A lone tyrosine is the only aromatic residue in the helical site considered here, on large ribosomal subunit protein uL29 from Flavobacteriia. Around it lie alanines, leucines, and polar and charged side chains. The binder is a nanobody (VHH) of 126 residues, numbered sequentially along its chain rather than by an antibody scheme. All structures and effects on binding are computed, not measured.

The target sequence is: MLRTMTTAELKKMNAEELANQYRTQKTELLDLKRKHRLSPLENPMRLTALRKDVARLATELTQRSKN

The starting nanobody is: EVQLVESGGGLVQPGGSLRLSCAASGRTSDTVVMAWYRQAPGKGRELVAGINDFGSTRYADSVKGRFTISRDNAKNTLYLQMNSLRPEDTAVYYCAAVAIIFSPRNPGSAKIITYWGQGTLVTVSS

Computed backbone of the complex, before any changes:
């Protein structure tokens, strides 16, 4: 079963960790999206799980913006 | 580095609609999220809606079903369609862009920077 990040895991990360995780997950997501367009992935749930992780990272980045 | 200019605020009756726009210029390539915040008199600034690079959106519970965030990448413009407006939606609405800046000297080092617009006032009143 594909693992997704929890909110608790994300909230423990400092700014550098969060930024680096976002870069890593975004890079993988873009690569998988490109491969999927050219040859549909055998397990599309990996693409879905990665989209969810990227969205959670983006949400955490937004919530850390000061008002 | 990033300039944000909001427009579209105004006075509207309860039940009415408004569409806010936020024009982004400058170095927008590092931006990972764009969002709308609002600040009512005497209250803190709160997140209203956000959209990431892949089009994934999130909304505050108080606006779900009534507000829609969208982005026109060709125009570098963020929108907030506000329907079924209520007096409690009265606030100054701010556009924000969240960017990640990675250090060229230390590639594992990064900063998260948020750019803000000046705000546009939305008043919902009879």

Each step makes one or more substitutions in the parent sequence, meaning the best design up to that point, and is judged against it. Substitutions always belong to the binder.

The first step, G108L in CDR3, is predicted to be neutral for binding. The binder's glycine forms a backbone hydrogen bond with target N20, an interaction that needs no particular side chain. The leucine variant cannot be placed reliably on the target, so the fate of that bond is unknown, and the parent sequence is kept.

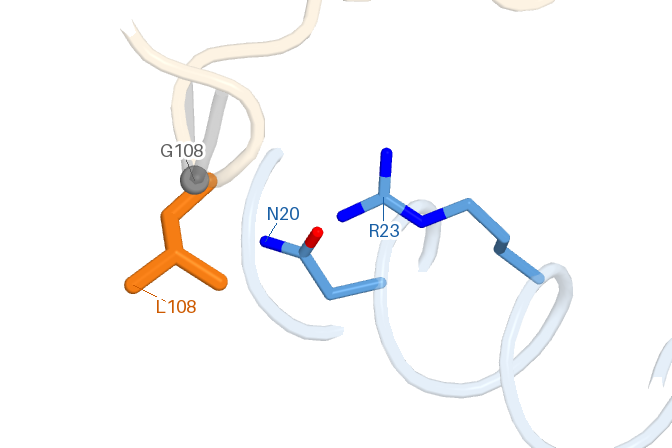
G108L near target N20 and R23, with the old side chain in gray, the new one in orange and target residues in blue. Each close-up shows one of several predicted models, with close polar atoms joined by dashes; the text goes by what most predictions agree on, which may be fewer bonds.

The predicted effect of V33S with I100W on binding is detrimental. In the parent sequence, V33 of CDR1 rests on target A58, and I100 of CDR3 lies against target A19, Y22 and L61. The variant's geometry is uncertain. Serine may give up nonpolar contact, or tryptophan may be too bulky for its place, but the effects cannot be separated and neither substitution is retained.

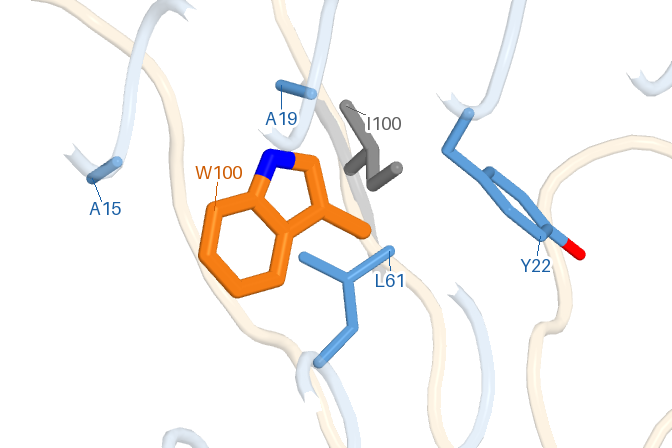
I100W beside target A15, A19, Y22 and L61.

Carrying F54V and G108Q, the nanobody is expected to bind far more strongly than the parent sequence. F54 in CDR2 spreads across target K26, L29, L30, K33 and V54, whereas the new valine touches only K26. Binder Q108 keeps the backbone hydrogen bond to target N20. Elsewhere, binder D53 gains packing against target K26, and binder Y37 against target T62. Removing the ring may let these groups settle closer, although the glutamine could also contribute. Both substitutions are carried forward.

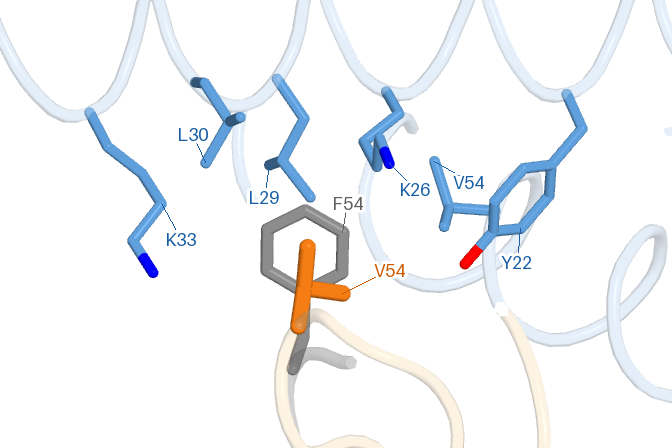
F54V with target Y22, K26, L29, L30, K33 and V54.

Relative to this new parent sequence, D53N makes the nanobody a much poorer predicted binder. D53 in CDR2 forms a hydrogen bond with target Y22 and a salt bridge with target K26, against which it also packs. Asparagine has nearly the same shape but no charge. No dependable model of the variant emerges, yet so conservative a change suggests that the charge pair matters. The aspartate stays.

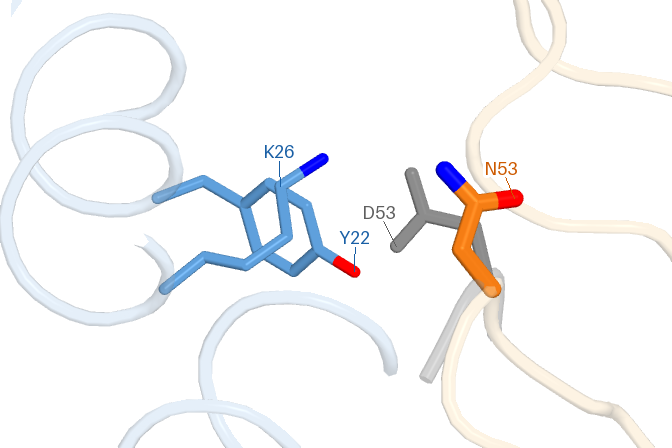
D53N overlaid on the earlier design's pose, near target Y22 and K26.

For V54L with F102Y, the computed verdict is that binding is destabilized. Leucine, like valine, contacts target K26. The binder's F102 covers target A19, N20 and R23, while tyrosine gives up N20 and adds a hydrogen bond to the backbone of A19. Binder D53, R58 and I100 also lose their packing on target K26, T59 and Y22, respectively. The larger side chains may shift the interface by more than the new bond repays, and the pair is dropped.

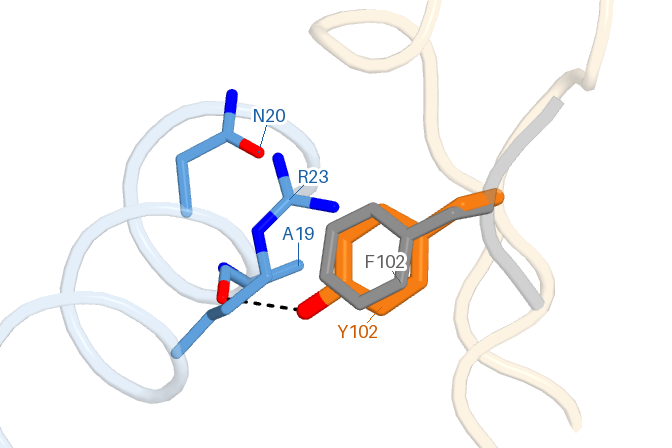
F102Y against target A19, N20 and R23.

The modelled effect of I112Y on binding is strongly detrimental. I112 in CDR3 sits on target A15 and L61, a nonpolar patch formed by residues far apart in sequence. A compact aliphatic group suits such a surface, and a long ring with a polar tip probably does not, though the tyrosine's position cannot be established. Isoleucine is retained.

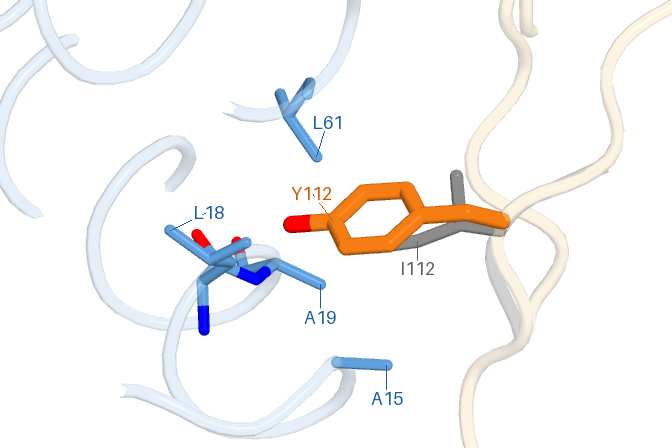
I112Y superimposed on the earlier design's pose, with target A15, L18, A19 and L61.

With V33I, N52S and V98I, the nanobody is predicted to be a stronger binder than the parent sequence. Binder I33 keeps target A58 and extends to L61. Binder I98 packs against target T62 and S65, which valine only grazed. Position 52 withdraws, since asparagine rested on target A58 and serine merely brushes it and Y22. Binder Y37 and I100 lose packing on target T62 and Y22, respectively. The longer isoleucines plausibly fill spare room, but no substitution can be credited alone. All three enter the parent sequence.

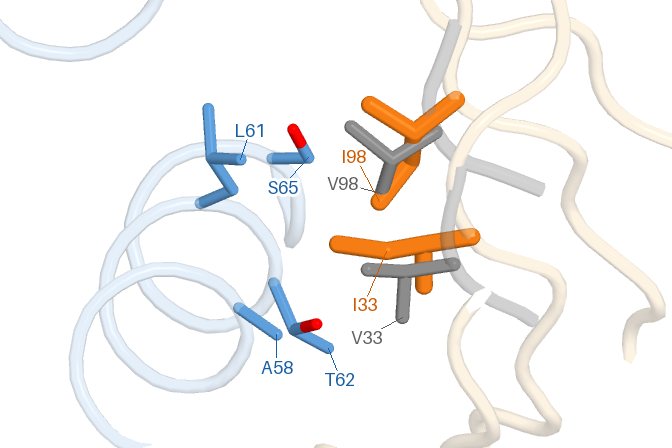
V33I and V98I facing target A58, L61, T62 and S65.

Against that parent sequence, V32S, R58K and F102L together give a far poorer binder in the prediction. Beforehand, binder V32 touches target Y22, binder R58 lies on target T59, and binder F102 spans target A19, N20 and R23. The variant has no trustworthy arrangement to inspect. Reduced nonpolar cover at position 32 or 102 is a reasonable explanation, without excluding a part for the lysine. None is kept.

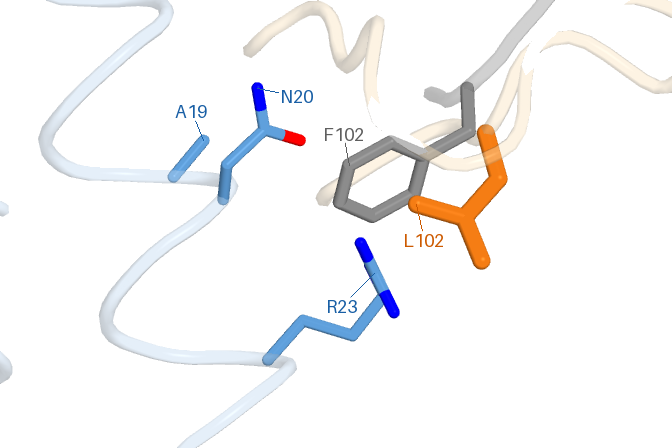
F102L beside target A19, N20 and R23.

The substitution I98T is computed to be strongly destabilizing for binding. Threonine trades isoleucine's packing on target T62 and S65 for a hydrogen bond to T62, and neighboring contacts rearrange. Binder Y37 now packs on target T62 but loses its hydrogen bond to that residue's backbone and its contact with target K66. Binder L47 moves from target T62 to T59, and binder V54 gains target L29. Nonpolar bulk at position 98 seems to seat the framework better than a hydroxyl does, and I98 remains.

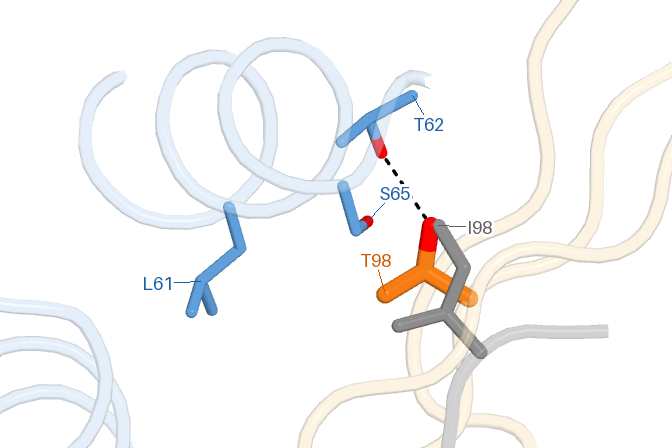
I98T with target L61, T62 and S65.

The expected effect of I33H with S56M on binding is severely detrimental. Binder I33 occupies the hydrophobic surface of target A58 and L61, and the small S56 of CDR2 lies against target A55. A polar ring could be costly at the former site and a long side chain at the latter. The modelled complex is too uncertain to decide between them, and both are discarded.

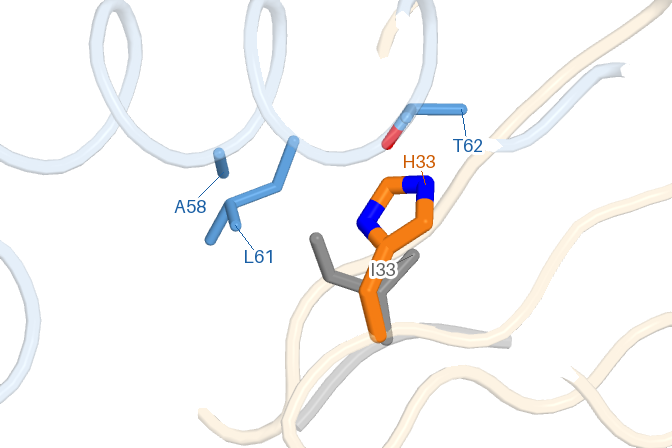
I33H laid onto the earlier design's pose, near target A58, L61 and T62.

Bearing I100H and I112M, the nanobody is predicted to bind far more weakly than the parent sequence. Binder I100 contacts target A19, and binder I112 contacts target A15 and L61. These target side chains offer histidine no hydrogen-bonding partner, and methionine is more flexible than the branched residue it replaces. Either could be responsible, as the new contacts are unresolved. Both isoleucines stay.

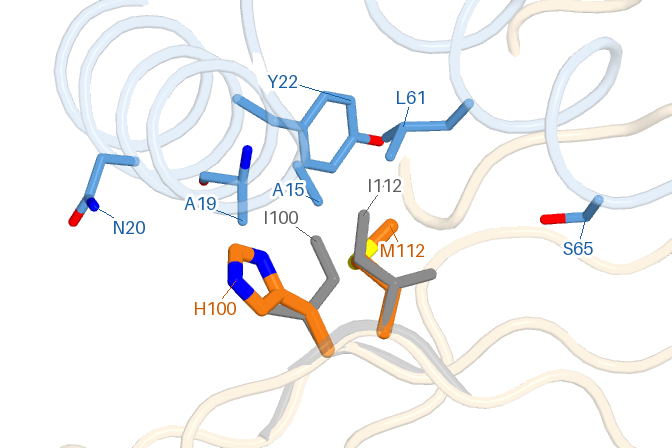
I112M and I100H on the earlier design's pose, with target A15, A19, N20, Y22, L61 and S65.

Relative to the parent sequence, R58H makes the nanobody a better predicted binder. At this stage the CDR2 arginine only packs on target T59. Histidine lies against target A58, T59 and T62 and forms a hydrogen bond with T62. Binder I33 also reaches target T62, and binder L47 reaches target Q63. A compact polar ring appears to match these small, uncharged residues better than a long cation does. R58H is carried forward.

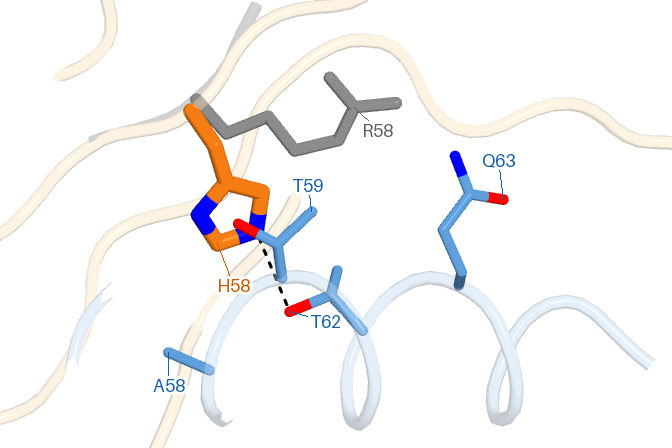
R58H among target A58, T59, T62 and Q63.

For V54W with F102E, the prediction is a large destabilization of binding. Despite its size, tryptophan contacts only target K26, as valine does. Glutamate forms a salt bridge with target R23 but abandons target A19 and N20. Binder I100 gains contact with target R23, while binder A110 loses a backbone hydrogen bond to target E16. An exposed charge pair may be poor compensation for aromatic packing, though the tryptophan may share the blame. Neither is adopted.

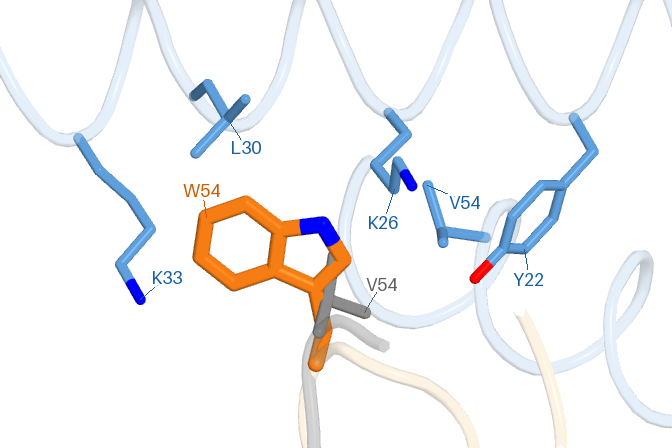
V54W near target Y22, K26, L30, K33 and V54.

The computed effect of T114V on binding is neutral. T114 in CDR3 both packs against target S65 and forms a hydrogen bond with it, and the similarly shaped valine preserves just the packing. The bond probably contributes little, perhaps because water can satisfy the same groups. The parent sequence keeps threonine.

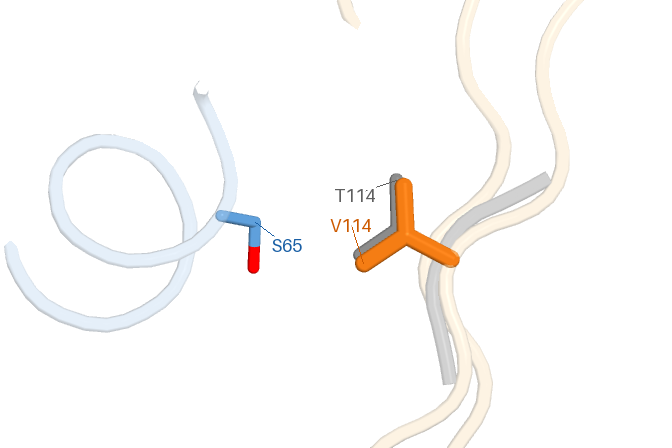
T114V next to target S65.

Carrying S52L, the nanobody is expected to be a much weaker binder than the parent sequence. Serine scarcely reaches target Y22 and A58. Leucine does pack on A58, but binder S56 loses its contact with target A55. The added bulk may displace this part of CDR2, although these modest contact changes do not fully explain so large a loss. Serine is retained.

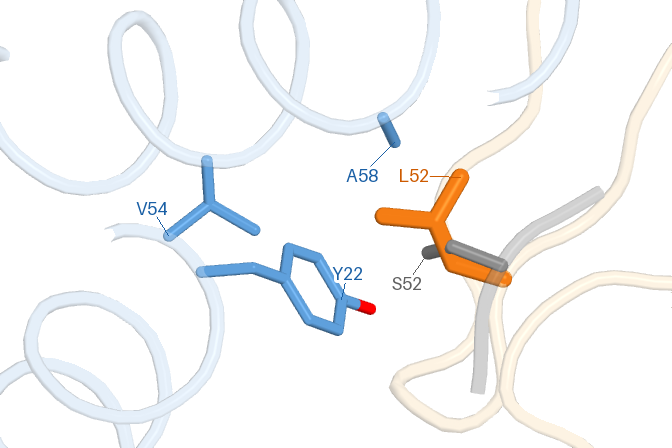
S52L with target Y22, V54 and A58.

Compared with the parent sequence, I33L, D53V and S109H yield a far poorer predicted binder. Binder I33 covers target A58, L61 and T62, binder D53 engages target Y22 and K26, and binder S109 forms a hydrogen bond with target E16. The variant cannot be positioned with confidence. Valine can make neither of aspartate's polar interactions, so the result agrees with D53N, but the other substitutions may add to the loss. All are set aside.

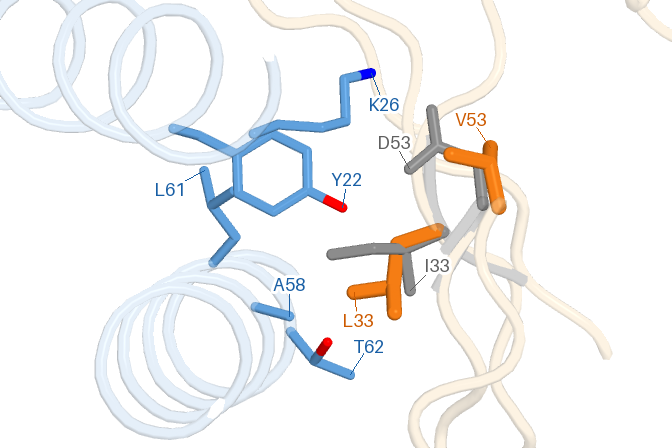
I33L and D53V overlaid on the earlier design's pose, with target Y22, K26, A58, L61 and T62.

The pairing of I33M with F102Y is predicted to destabilize binding. Methionine holds target A58 and T62 but loses L61. Tyrosine again bonds to the backbone of target A19, now packing only on R23. Binder H58 loses target A58, and binder T114 its hydrogen bond to target S65. Both variants containing F102Y fare worse, which hints at a preference for phenylalanine, although neither isolates it. The parent sequence is unchanged.

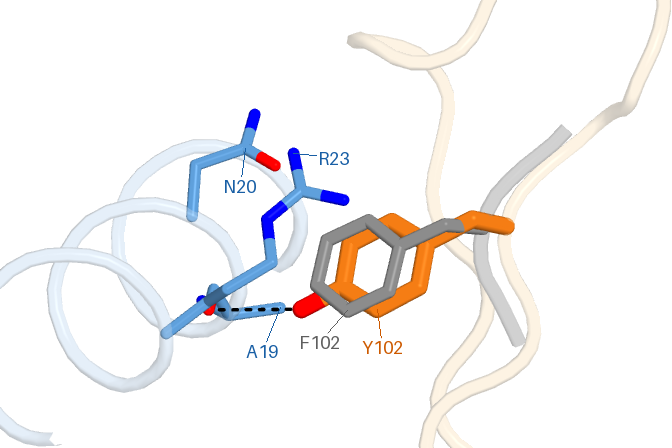
F102Y alongside target A19, N20 and R23.

The best design overall combines V33I, N52S, F54V, R58H, V98I and G108Q. It is predicted to bind far better than the starting nanobody, and its interface is modelled with confidence.

Its sequence is: EVQLVESGGGLVQPGGSLRLSCAASGRTSDTVIMAWYRQAPGKGRELVAGISDVGSTHYADSVKGRFTISRDNAKNTLYLQMNSLRPEDTAVYYCAAIAIIFSPRNPQSAKIITYWGQGTLVTVSS

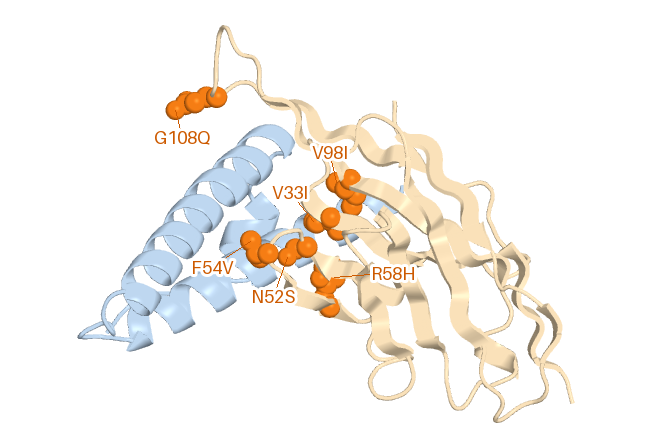
The final complex, with the target in pale blue, the binder in pale orange and side chains that differ from the start as orange spheres.

The predictions favor a binder that covers the target's helical face from A58 to K66 with closely fitting side chains. These are isoleucines at binder positions 33 and 98 and histidine at 58, supported by framework Y37, L47 and W116. Opposite target Y22 and K26, they favor aspartate at 53, flanked by a small residue at 52 and valine at 54. Along target A15 to R23, they favor isoleucines at 100 and 112 and phenylalanine at 102, while binder residues 107 to 110 supply hydrogen bonds, mostly through the backbone. Single substitutions support the preferences at 52, 53, 58, 98 and 112, whereas the others are inferred from combined changes. Positions 108 and 114 appear more tolerant.

The predictions disfavor removing the charge at 53, placing bulky groups at 52 or 112 and probably at 54, and exchanging nonpolar packing for an isolated hydrogen bond or salt bridge. On this target, a side chain that gains a contact appears to help most when its neighbors can keep theirs.